# Fitting a nanobody to a DUF6924 protein

An isoleucine sits on a helix of our target, a DUF6924 domain-containing protein from Actinomycetes, and the starting nanobody gathers hydrophobic side chains around it. Much of the remaining site is made of loops rich in acidic residues.

Target sequence: MALPEPEDLTSLVLRTDFSSDAAWEGVRAAIDGSDEYRHATYVSDRSFSGVSVQALVDADAAADDDDKLCYLFVADTITMTDEEHPLLAVDLYDEPGRTFRVPPHWYADISANLTIANMDFAEFADAVDASGTFRGFDGG

Starting nanobody: QLQLVESGGGLVQAGGSLRLSCTASGSFYLQGWFRQGPGKEREFVAVISGSGGSTYYVDSVKGRFTISRDNAKNTLYLQMNSLKSEDTAVYYCAARESKRGRFSYWGKGTRVTVSS

That isoleucine is the target's I116. Numbering runs sequentially along each chain, without an antibody numbering scheme. Each mutant is built on, and compared with, the best design so far, called the baseline. All structures and outcomes here are computed predictions, not laboratory measurements.

## G101D

What happens when the binder's G101, in its CDR3 loop, becomes aspartate?

Result: The mutant ranks about the same, and the baseline stays. Glycine only grazes the target's Y93 and A117, and aspartate finds no lasting partner. Next door, the binder's R100 trades a backbone hydrogen bond from target L92 to L69 and leaves C70, while binder Y57 leaves target Y37.

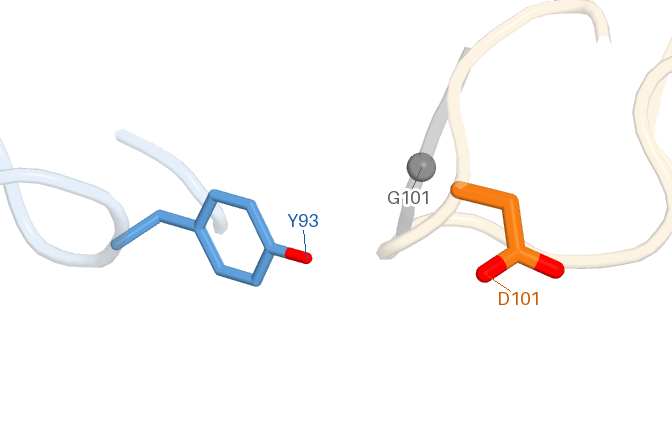
G101D near target Y93, with the old residue gray, the new one orange and target residues blue. Throughout, dashed lines are the polar contacts of just the one model drawn; the discussion ignores those that don't recur across predictions.

## T55Y and R102N

How does the binder fare with tyrosine at 55 and asparagine at 102?

Result: The ranking is essentially unchanged, so neither mutation is kept. Position 55 only brushes the target's L9 either way. Asparagine gives up R102's salt bridge to target D120, suggesting that this bridge is dispensable, unless the tyrosine compensates.

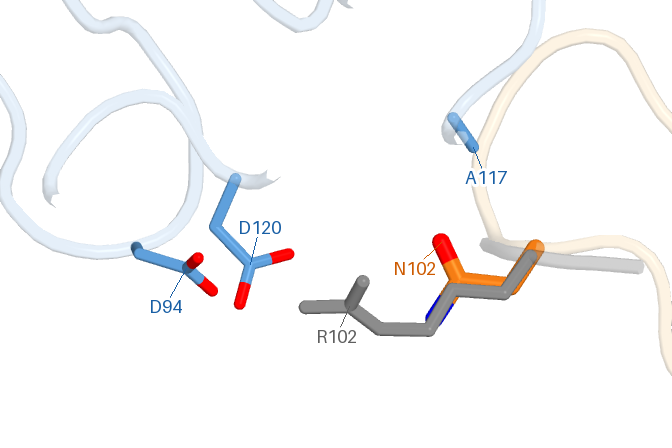
R102N beside target D94, A117 and D120.

## F103D

Can aspartate stand in for the binder's F103?

Result: It ranks worse. The phenylalanine ring rests against the target's I116, and the mutant has no reliable predicted placement. A short, charged side chain is probably a poor partner for that hydrophobic surface.

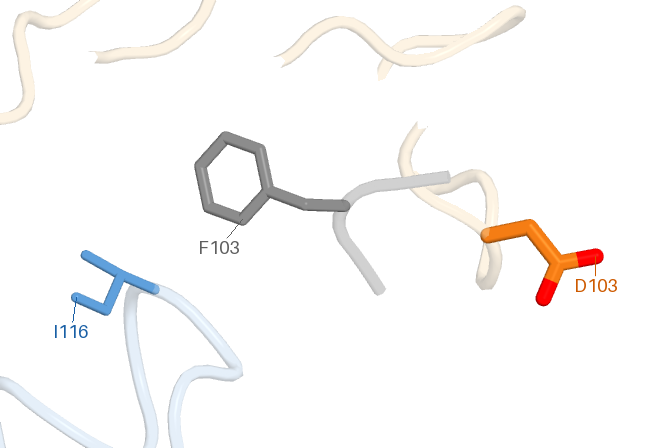
F103D overlaid on the baseline's pose, next to target I116.

## K99Q

What does neutral glutamine do in place of the binder's K99?

Result: This mutant ranks worse. Lysine forms a salt bridge with the target's E5, and with glutamine the binder's position becomes uncertain. Glutamine can still hydrogen-bond, so the missing charge is the likely cause.

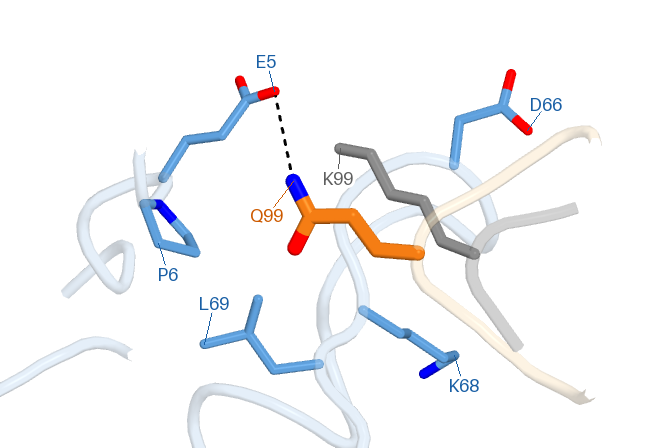
K99Q among target E5, P6, D66, K68 and L69.

## Y56R and R100K

What if the binder takes arginine at 56 and lysine at 100?

Result: The pair ranks worse. In the baseline, Y56 lies against the target's Y37, H39 and A112, while R100 meets target K68, C70 and Y93 and hydrogen-bonds to the L92 backbone. The mutant cannot be placed with confidence, and either mutation could be responsible.

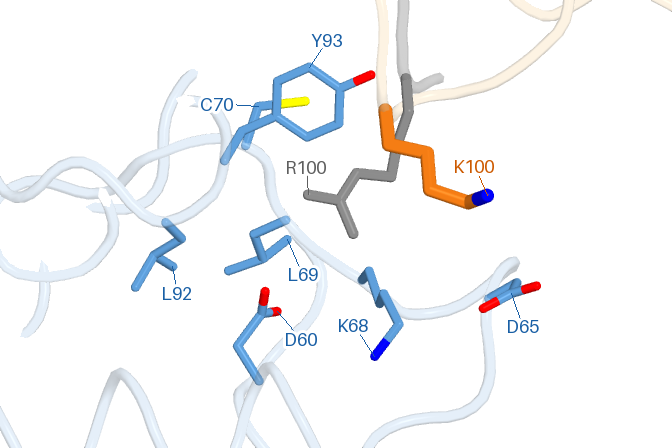
R100K with target residues including D60, K68, C70, L92 and Y93.

## K99E

How does reversing the charge at binder position 99 play out?

Result: Glutamate ranks worse, with no dependable pose. It replaces the lysine that pairs with the target's E5, so an attraction plausibly becomes a repulsion.

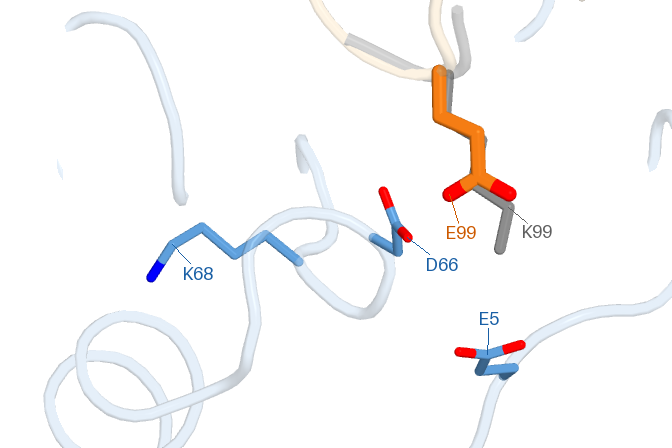
K99E near target E5, D66 and K68.

## K99Y and R102N

Does tyrosine at 99 suit the binder alongside asparagine at 102?

Result: The combination ranks worse. It removes the charges that pair with the target's E5 and D120, and the predicted arrangement is unreliable. Because R102N is tolerated alongside T55Y, suspicion falls mainly on K99Y.

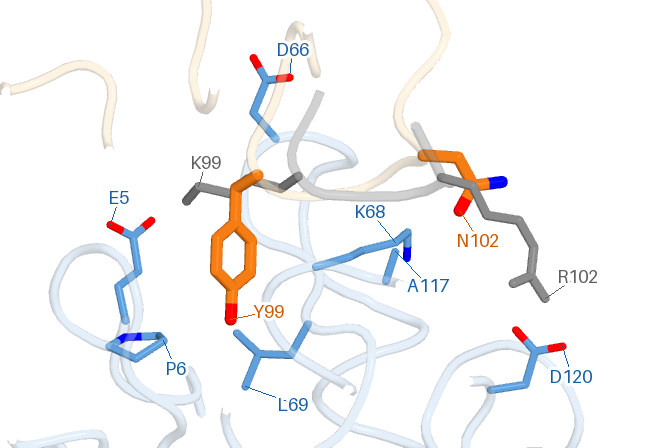
K99Y and R102N with target residues including E5, K68, A117 and D120.

## K99W and R102N

What about tryptophan at binder position 99, again with R102N?

Result: This also ranks worse. The same salt bridges are forfeited, and no convincing pose emerges. A larger ring apparently cannot replace a positive charge near the target's E5.

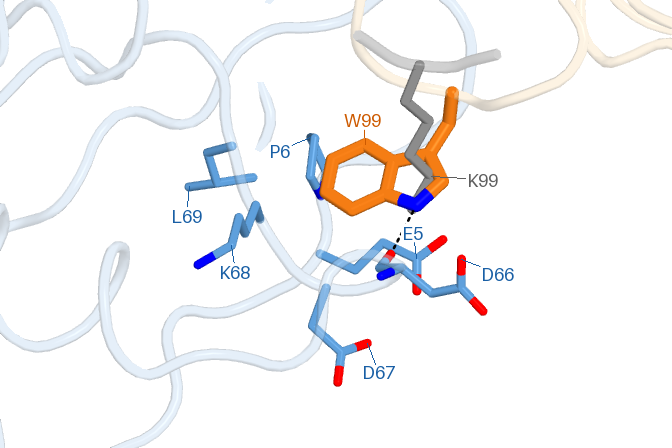
K99W with target residues including E5, D66, D67 and K68.

## L30Q

What follows when the binder's L30, in CDR1, becomes polar glutamine?

Result: The mutant ranks better and becomes the baseline. Leucine leans on the target's L9, whereas glutamine hydrogen-bonds to the T115 backbone and touches I116. Its amide probably helps by satisfying a backbone group, which leucine's side chain cannot do. Elsewhere, binder R96 gains contact with target I116 and binder K99 bonds to the target's K68 backbone, although binder R100 loses its bond to target L92.

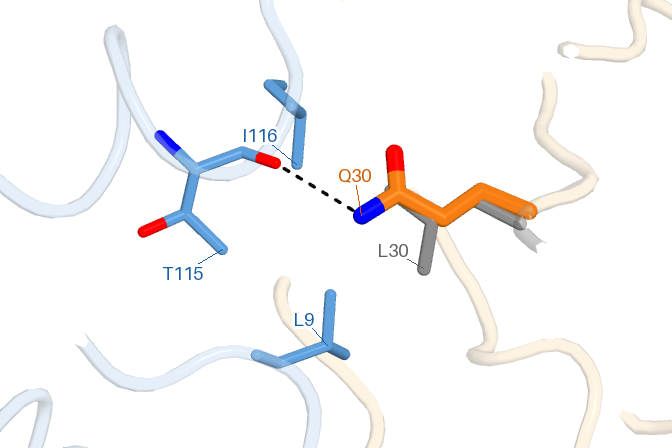
L30Q beside target L9, T115 and I116.

## V47F

How does phenylalanine compare with the binder's V47?

Result: It ranks far worse. Valine nestles against the target's L9 and I116, while the mutant has no trustworthy placement. Both side chains are hydrophobic, so the ring may simply be too large for the space.

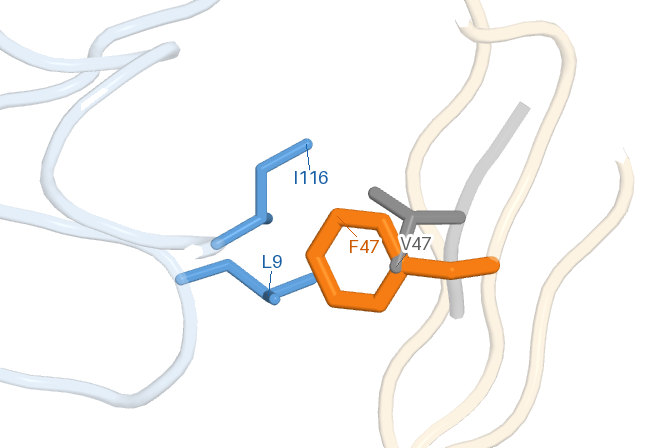
V47F next to target L9 and I116.

## R96W and R102Y

Can aromatic rings replace the binder's arginines at 96 and 102?

Result: Together they rank far worse, and the pose is uncertain. In the baseline, R96 hydrogen-bonds to the target's T115 backbone and touches I116, while R102 pairs with target D120. Earlier tolerance of R102N points toward R96W, but neither mutation is tested alone.

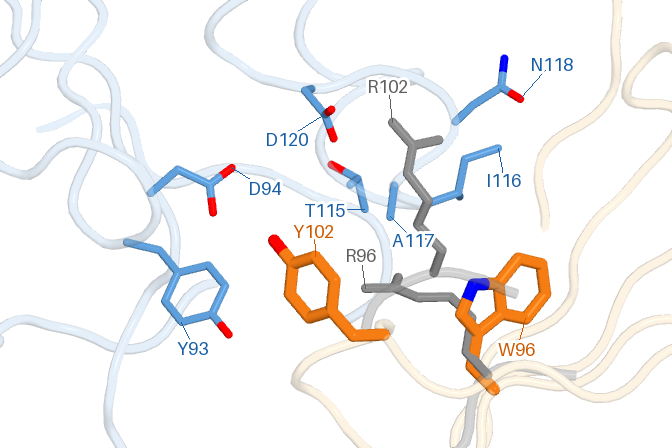
R96W and R102Y overlaid on the baseline's pose, with target residues including T115, I116 and D120.

## F103W

What does tryptophan do at the binder's position 103?

Result: It ranks better, and F103W joins L30Q in the baseline. Phenylalanine offers the target's I116 only nonpolar contact, whereas tryptophan, whose ring carries an NH, hydrogen-bonds to its backbone. That bond seems to outweigh the lost contact between binder R96 and target I116.

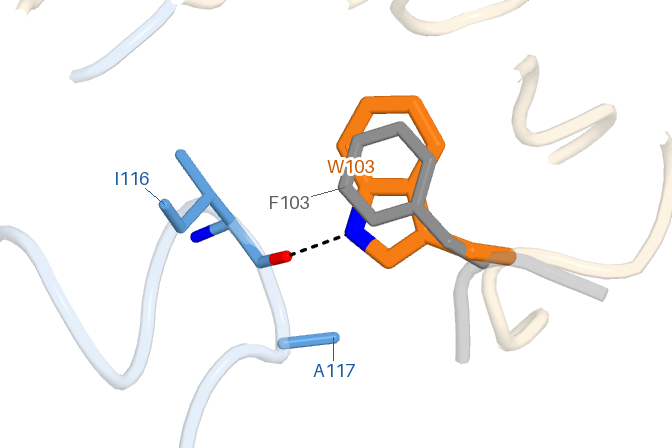
F103W beside target I116 and A117.

## K99Y and R100N

How do tyrosine and asparagine fare at the binder's neighboring positions 99 and 100?

Result: The mutant ranks far worse. Y99 settles against the target's K68 and C70, but loses lysine's salt bridge to E5 and its bonds to the D66 and K68 backbones. N100 keeps only target Y93 among arginine's partners. The lost charge at 99 fits the earlier pattern, though both mutations may contribute.

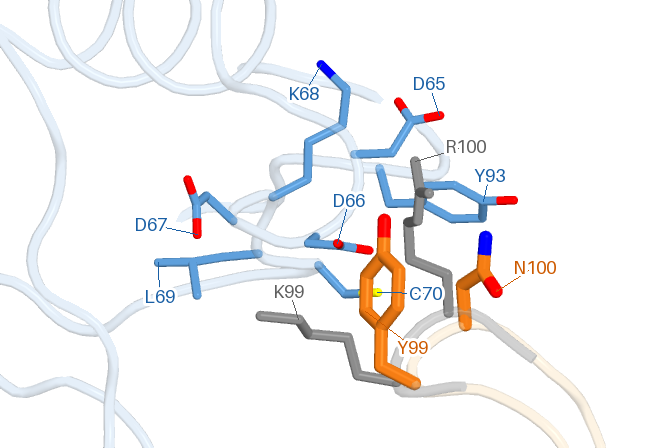
K99Y and R100N with target residues including D66, K68, C70 and Y93.

## S49A and K99R

What comes of giving the binder alanine at 49 and arginine at 99?

Result: The pair ranks better, and both enter the baseline. Alanine retains serine's contact with the target's D8 and adds L9, a natural partner for a methyl group. Arginine preserves the salt bridge to target E5 and the K68 backbone bond, drops the D66 bond and gains contact with L69. The credit cannot be divided between the mutations.

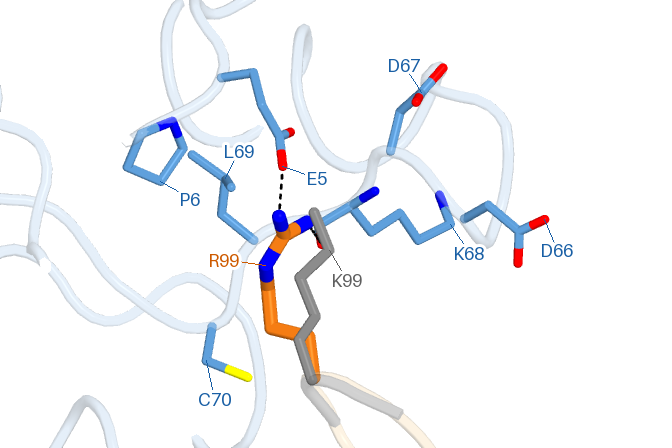
K99R with target residues including E5, D66, K68 and L69.

## Q30E

Does glutamate serve as well as the binder's similarly shaped Q30?

Result: It ranks far worse and is not kept. In this baseline, glutamine touches the target's L9 and hydrogen-bonds to the T115 backbone, while glutamate merely skims L9, T115 and I116. A likely explanation is that a carboxylate cannot donate a hydrogen bond to a backbone carbonyl, and its charge is costly beside hydrophobic residues.

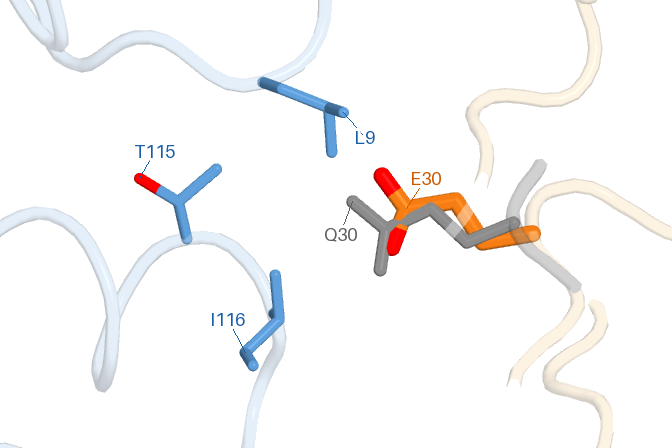
Q30E near target L9, T115 and I116.

## L30Q, S49A, K99R and F103W together

The best design carries these four mutations. It ranks far better than the start, and its interface is predicted with confidence.

Final nanobody: QLQLVESGGGLVQAGGSLRLSCTASGSFYQQGWFRQGPGKEREFVAVIAGSGGSTYYVDSVKGRFTISRDNAKNTLYLQMNSLKSEDTAVYYCAARESRRGRWSYWGKGTRVTVSS

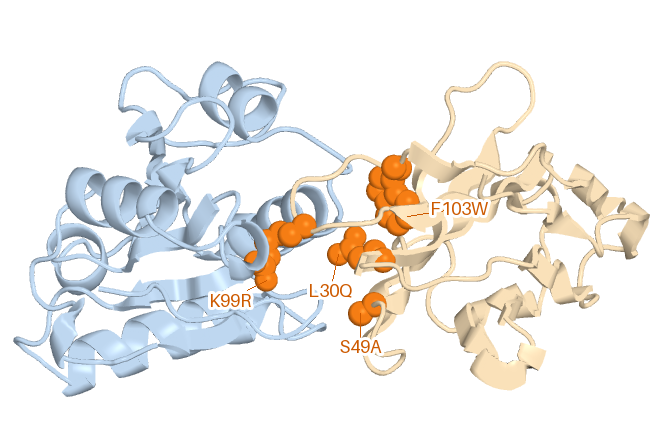
The final complex, with the target pale blue, the binder pale orange and the mutated side chains as orange spheres.

## What this target wants

The predictions favor a close hydrophobic fit around the target's L9 and I116, supplied by the binder's F44 and the compact V47 and A49. They also favor hydrogen bond donors for the adjacent backbone: binder Q30 and R96 for target T115, and binder W103 for target I116.

Binder position 99 does best with a positive side chain, lysine or arginine, facing target E5. The binder's Y56, against target Y37 and H39, and R100, which pairs with target D60 in the final model, look worth keeping, although neither is mutated alone. The salt bridge from binder 102 appears more negotiable.

For predicted binding, avoid acids at binder positions 30, 99 and 103, neutral replacements at 99, and a bulky ring at 47.